Biochemist: The target is a DUF433 domain-containing protein from Haliscomenobacter sp.

Target sequence: MLFIALSNNFMDLNKTAMTALQKVEALLSEFTPGERAMLIQKVADGDAQAFLGIEKTLGVCGGSACIIPTRIPVWSLVASKKLGFNDAELLENYPTLRQQDLDNAWNYYLIYQKEIESKMLQNNEA

Starting nanobody, numbered sequentially: QVQLVESGGGLVQAEGSLRLSCLVSGDIDNVFAQGWYRQAPGKQREFVARIYGKSRTEYADSVRGRFTISKDNSKKTLYLQMGSLQPEDTAVYYCRLTIDEPYWGQGTQVTVSS

Predicted structure:
């Protein structure tokens, strides 16, 4: 998988050279507003696997976005939030989670709202 | 792998009571929802009762006040206490558990005679 291979190379680059992220950050001031908008769209259209502590893996959570290394899908956390559970209650219900995992889930939902809402409908219709 | 086995169904007279049990095999950590559904002959499966998280419950209007859902995590068992049973409650009752996706039991028949 591309992210796994990049992660291994990323370890080497962190020791000897600028990371890809650091190189992009150095160039951002040179982008026009239009170029920044295009970059944001390209990042948003990219594969969401293994990003922000969340993966979509065939055979795990039915391929749904899940908090790694857990098998807790983002859609179930969002569904719980909409039912009125707060973060503290969620951490009690899901003892394997940390607050950072919830923050990652909320950020994921902000970006991929339609995906998560579709999964909630698929799993709550009866 | 999660498996659900219902028990406690049977024949009961109107106004009677039954308690259904659903034994869960497998890991029940991270459960989003646990519930009961039923399907009468010739009808679609319908929601009966559900628990979200530790203790938040919901009931279908048709059973509110007569049925009580509960669970015992130490026994990995979900319960449905059915009281004031009526012939309209006759159905196959199914246990449903949602973790990453929904899981269903095989069903247990409940028949309420006049």

Structural biologist: All structures and binding outcomes here are computed predictions, not measurements.

Biochemist: Does changing lysine 54 to isoleucine in CDR2 make the binder stick better?

Structural biologist: No, predicted binding stays roughly where it was. Lys54 rests against target Glu92. Isoleucine keeps that contact and adds Asn93, including a backbone hydrogen bond, to no net benefit. We keep the starting baseline.

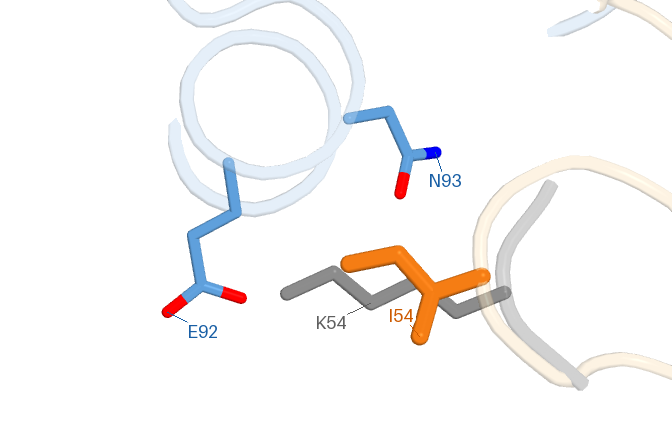
Lysine 54 to isoleucine near target Glu92 and Asn93, with the old side chain gray, the new orange and target residues blue. These views use one predicted model apiece and draw its polar contacts as dashes; only those that persist from model to model count as bonds in the text.

Biochemist: Could phenylalanine 32 to glutamate in CDR1 weaken the interaction?

Structural biologist: Yes, it likely weakens it greatly. Phe32 lies against target Trp75, Ser76, Ala79 and Leu83, a largely hydrophobic helical patch. Glutamate yields no reliable placement, plausibly because burying a charge there is costly.

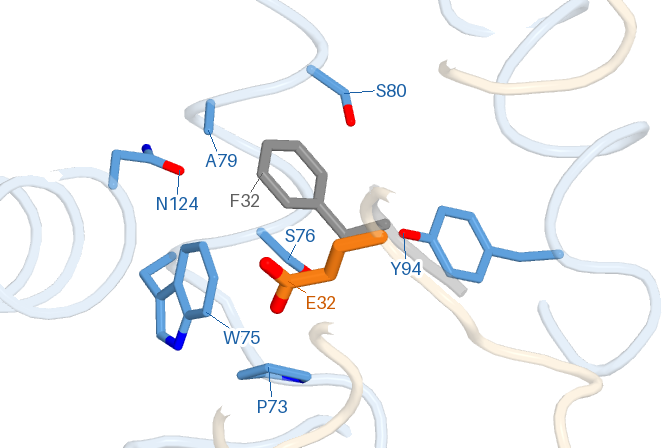
Phenylalanine 32 to glutamate, overlaid on the earlier pose, near target Trp75, Ser76 and Ala79.

Biochemist: Does valine 31 to threonine in CDR1 impair binding?

Structural biologist: No, predicted binding improves, and this becomes the baseline. Both residues only graze target Tyr94. Neighbouring binder Asn30, however, gains contact with target Pro95 and hydrogen-bonds to the backbone of Thr96, so the benefit may be indirect.

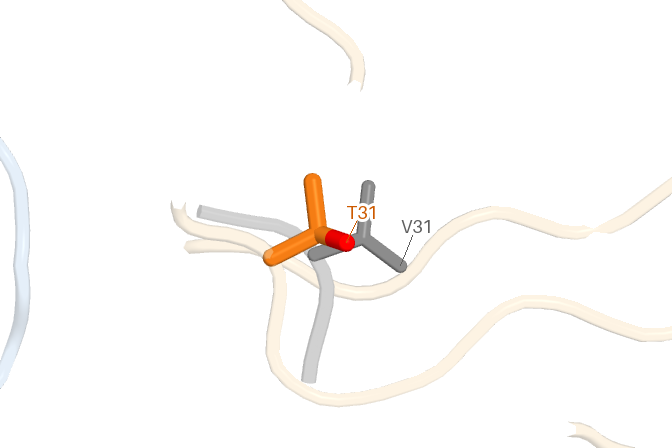
Valine 31 to threonine, with no target residue close enough to draw.

Biochemist: Gain, loss or neutral: arginine 50 to lysine and glycine 53 to tyrosine in CDR2, with threonine 98 to valine in CDR3?

Structural biologist: A predicted gain, and all three enter the baseline. Gly53 hardly reaches target Asn93, whereas tyrosine nestles among Ser80, Phe85, Leu90, Asn93 and Tyr94, hydrogen-bonding to Ser80 and Tyr94. Binder position 50 stays peripheral, and 98 keeps touching target Trp75. The tyrosine looks important, but this design cannot apportion credit.

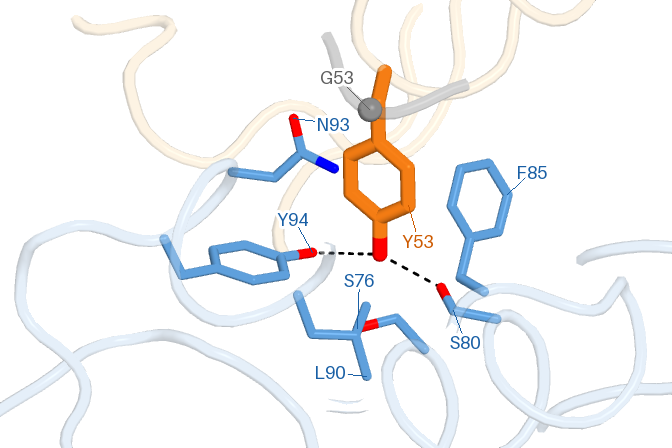
Glycine 53 to tyrosine among target Ser80, Phe85, Leu90, Asn93 and Tyr94.

Biochemist: How does tyrosine 52 to leucine in CDR2 affect the favourability of binding?

Structural biologist: It drops sharply in the prediction. Tyr52 covers target Leu83 and Phe85, and leucine gives no dependable complex. Hydrophobicity alone seems insufficient without the broad ring or its hydroxyl.

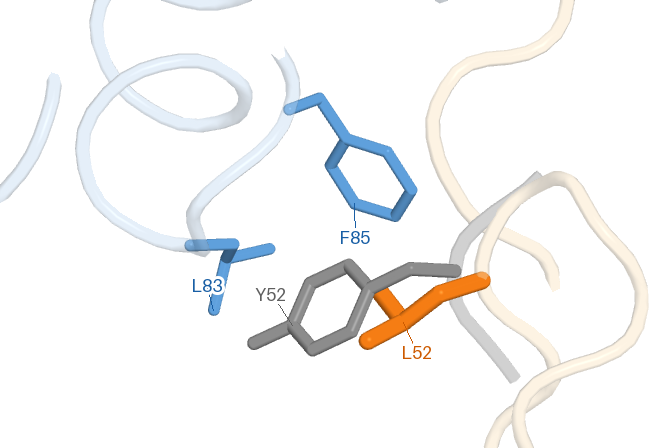
Tyrosine 52 to leucine beside target Leu83 and Phe85.

Biochemist: Does serine 55 to threonine in CDR2 help the binder stick?

Structural biologist: Yes, predicted binding improves, so it joins the baseline. Neither residue touches the target consistently, leaving the gain unexplained by contacts.

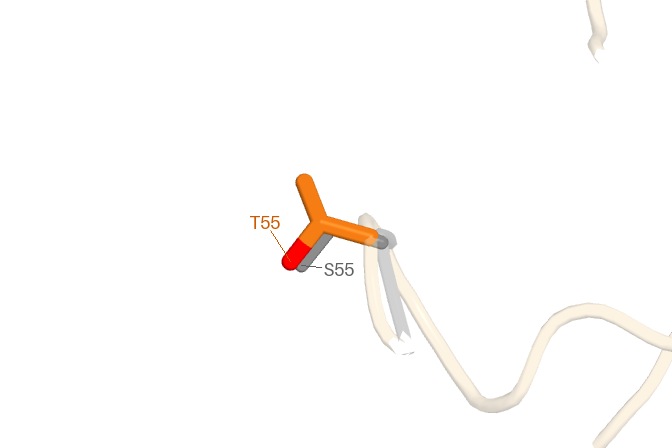
Serine 55 to threonine, with no target residue close enough to draw.

Biochemist: Could returning tyrosine 53 to glycine weaken the interaction?

Structural biologist: Yes, it is expected to weaken greatly. The ring's packing and its hydrogen bonds to target Ser80 and Tyr94 vanish, leaving a faint touch on Asn93. New bonds from binder Asn30 to target Thr96 do not compensate. This isolates Tyr53 as a major contributor.

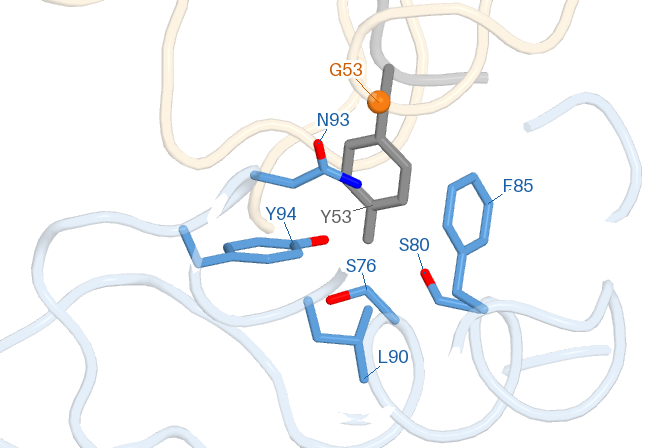
Tyrosine 53 to glycine near target Ser80, Phe85, Leu90 and Tyr94.

Biochemist: Is binding impaired by tyrosine 53 to tryptophan, with aspartate 100 to glutamate and proline 102 to glutamate in CDR3?

Structural biologist: Yes, severely, the prediction says, with no credible pose. Tryptophan is bulkier and lacks tyrosine's hydroxyl, while lengthening Asp100 might disturb its salt bridge to target Arg71. Pro102 only brushes target Asn123. No single change can be blamed.

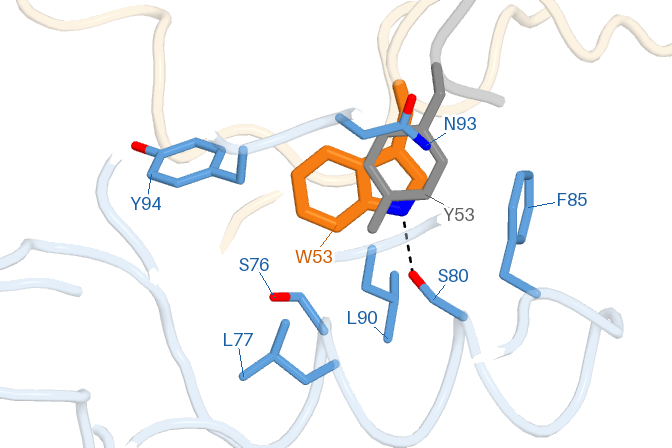
Tyrosine 53 to tryptophan near target Ser80, Phe85, Leu90 and Tyr94.

Biochemist: How would you label tyrosine 52 to serine, tyrosine 53 to asparagine and proline 102 to threonine together?

Structural biologist: A large predicted loss, with the binder's placement unresolved. In the baseline, both rings touch target Phe85, and Tyr52 also hydrogen-bonds to target Glu125. Small polar residues probably cannot cover that surface, though the three effects are inseparable.

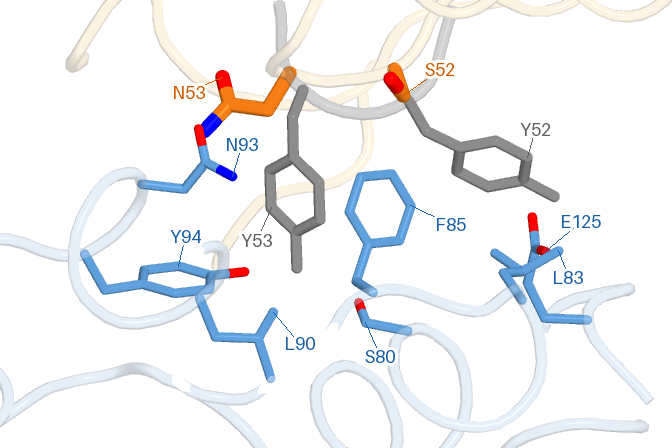
Tyrosine 52 to serine and tyrosine 53 to asparagine, overlaid on the earlier pose, near target Leu83, Phe85, Tyr94 and Glu125.

Biochemist: What does phenylalanine 32 to leucine do to the favourability of binding?

Structural biologist: Computed favourability goes down. Phe32 now touches target Trp75, Ser76 and Glu125, while leucine retains only Trp75. It seems to suit the patch chemically but fill less of it.

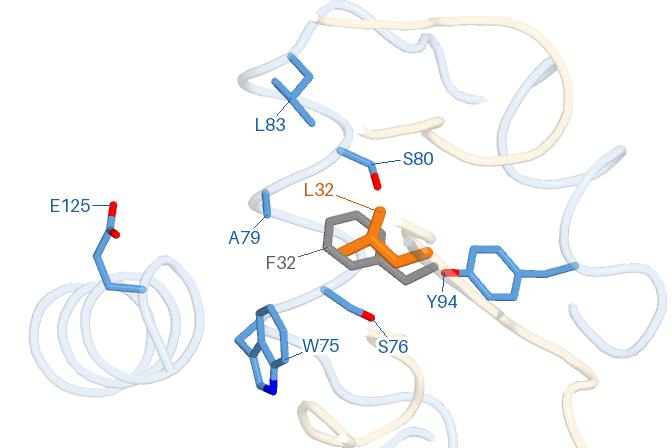
Phenylalanine 32 to leucine near target Trp75, Ser76 and Glu125.

Biochemist: Does arginine 56 to glycine in CDR2 tighten binding?

Structural biologist: No, predicted binding is far worse. Arg56 lies across target Leu83 and Phe85 and hydrogen-bonds to the Leu83 backbone. Glycine gives no trustworthy pose, perhaps because it removes that long side chain and loosens the loop.

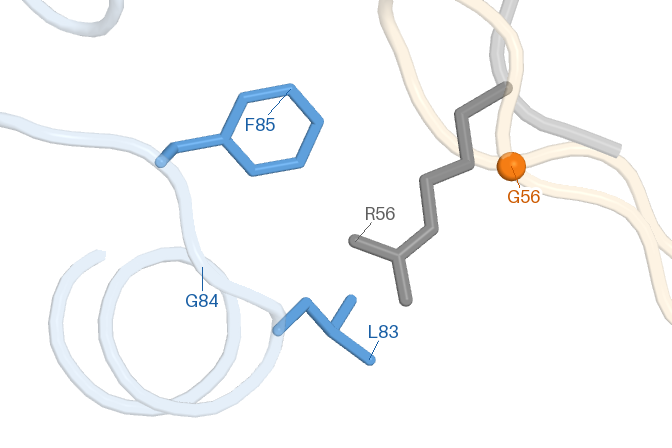
Arginine 56 to glycine beside target Leu83, Gly84 and Phe85.

Biochemist: Could tyrosine 53 to isoleucine, with isoleucine 99 to lysine in CDR3, weaken the interaction?

Structural biologist: Yes, the expected weakening is large. Ile53 still touches target Phe85, Asn93 and Tyr94, but loses Ser80, Leu90 and both hydrogen bonds. Position 99 only skims the target either way, so I suspect the missing tyrosine.

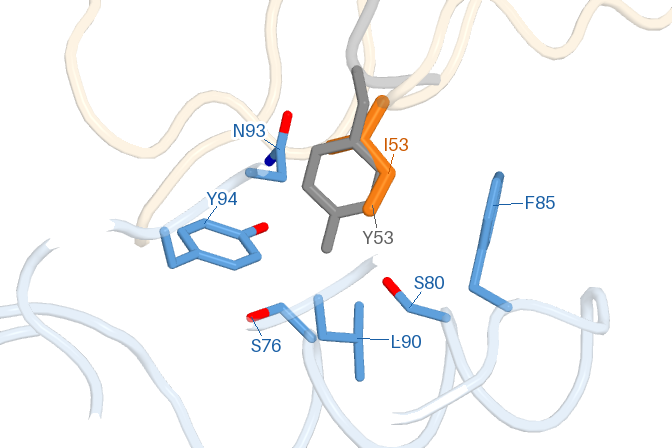
Tyrosine 53 to isoleucine near target Ser80, Phe85, Leu90 and Tyr94.

Biochemist: Does phenylalanine 32 to glutamine impair binding?

Structural biologist: Yes, predicted binding is badly impaired, and no convincing complex forms. Glutamine is uncharged, so charge alone probably does not explain the glutamate result. The patch around target Trp75 appears to prefer a large nonpolar partner.

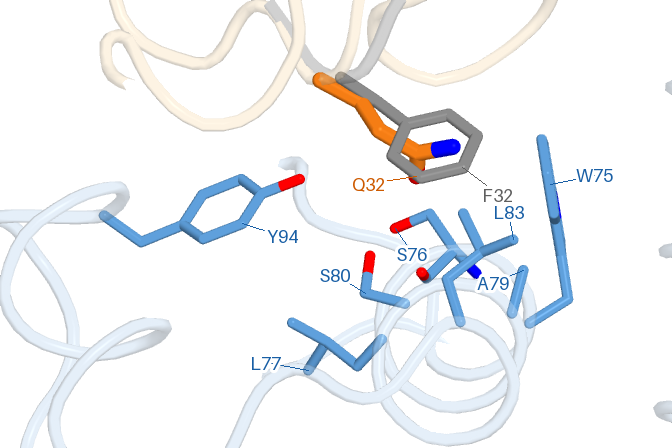
Phenylalanine 32 to glutamine near target Trp75, Ser76 and Ala79.

Biochemist: Gain, loss or neutral for reverting lysine 50 to arginine, tyrosine 53 to glycine and valine 98 to threonine?

Structural biologist: A large computed loss, and the pose shifts. Either residue at 50 forms a salt bridge with target Glu125, and either at 98 touches target Trp75. Gly53 vacates the tyrosine's niche, which fits its effect alone. A new salt bridge from binder Arg56 to target Glu89 does not rescue the design.

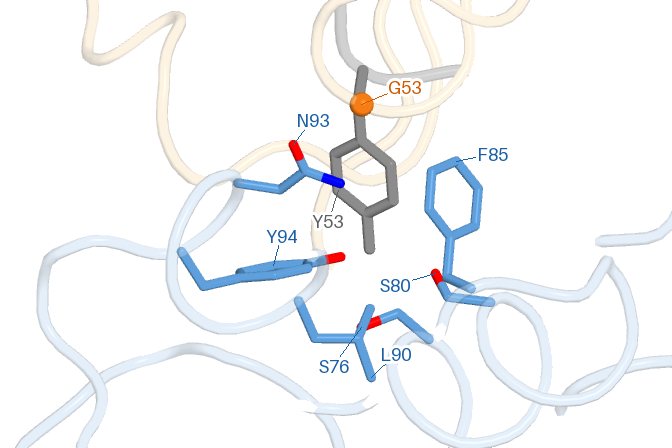
Tyrosine 53 to glycine near target Ser80, Phe85, Asn93 and Tyr94.

Biochemist: How does glutamate 101 to histidine in CDR3 affect favourability?

Structural biologist: It is predicted to fall. A glancing contact with target Gly62 gives way to one with Asn123, which does little to explain the decline.

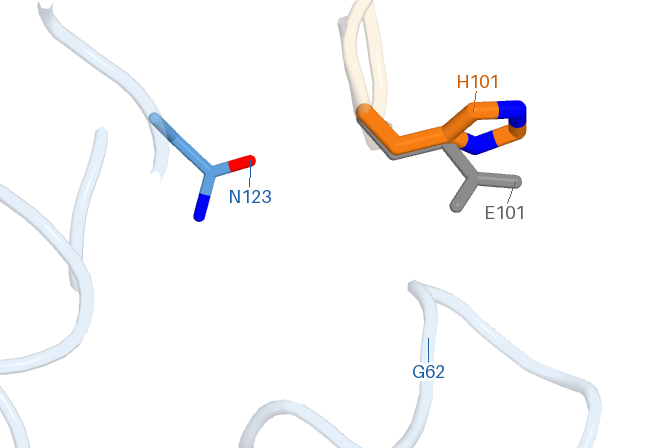
Glutamate 101 to histidine near target Gly62 and Asn123.

Biochemist: Does proline 102 to tyrosine make the binder stick better?

Structural biologist: No, modelled binding worsens. Tyrosine presses on target Asn123, which proline only brushes, and binder Glu101 gains target Cys61 and Gly62. Those additions do not explain a loss, but proline's rigidity may help shape CDR3.

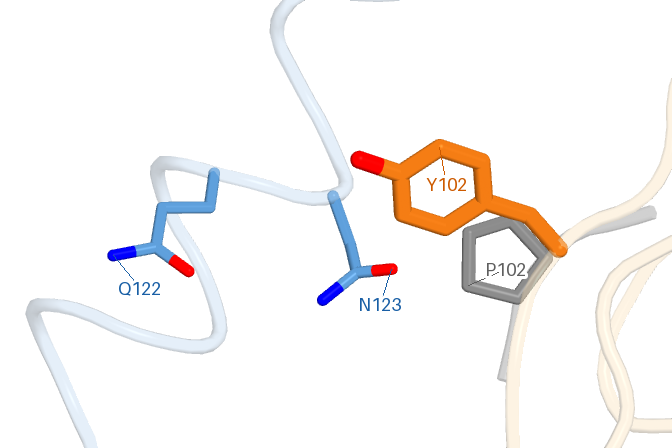
Proline 102 to tyrosine beside target Gln122 and Asn123.

Biochemist: Could glutamate 58 to lysine in CDR2, with isoleucine 99 to lysine, weaken the interaction?

Structural biologist: Unlikely; it should strengthen it, and both enter the baseline. Position 58 has no lasting target contact, and 99 only grazes target Pro73, before and after. Binder Glu101 gains target Cys61 and Gly62, but that also happens in the previous, weaker design. The added positive charge might complement the target's acidic residues, though neither change can be credited alone.

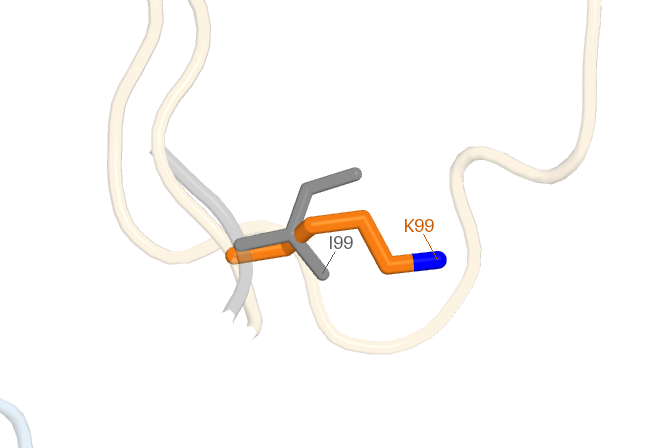
Isoleucine 99 to lysine, with no target residue close enough to draw.

Biochemist: Which design is best overall?

Structural biologist: That one, with a confidently modelled interface and far better predicted binding than the start. It carries Thr31, Lys50, Tyr53, Thr55, Lys58, Val98 and Lys99.

Final sequence: QVQLVESGGGLVQAEGSLRLSCLVSGDIDNTFAQGWYRQAPGKQREFVAKIYYKTRTKYADSVRGRFTISKDNSKKTLYLQMGSLQPEDTAVYYCRLVKDEPYWGQGTQVTVSS

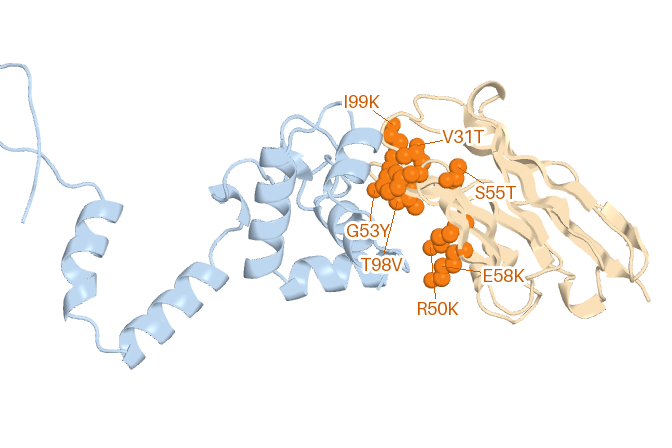
The final complex, with the target pale blue, the binder pale orange and changed side chains as orange spheres.

Biochemist: What does this target want from a binder?

Structural biologist: The predictions favor three aromatic side chains: Phe32 against target Trp75, Ser76 and Ala79; Tyr52 over target Leu83 and Phe85; and Tyr53 hydrogen-bonded to target Ser80 and Tyr94. Arg56 supports them with its long reach to the target's Leu83 backbone.

Around that core, the modelled binder pairs a positive residue at 50 with target Glu125, and sets Val98 against target Trp75 and Asp100 beside target Arg71, though none is tested alone. Threonine is favored at 31 and 55, as is the lysine pair at 58 and 99, despite little direct contact.

The predictions argue against shrinking the aromatics, placing polar residues at 32, glycine at 56, histidine at 101 or tyrosine at 102. Extra contacts at the rim do not by themselves bring stronger predicted binding.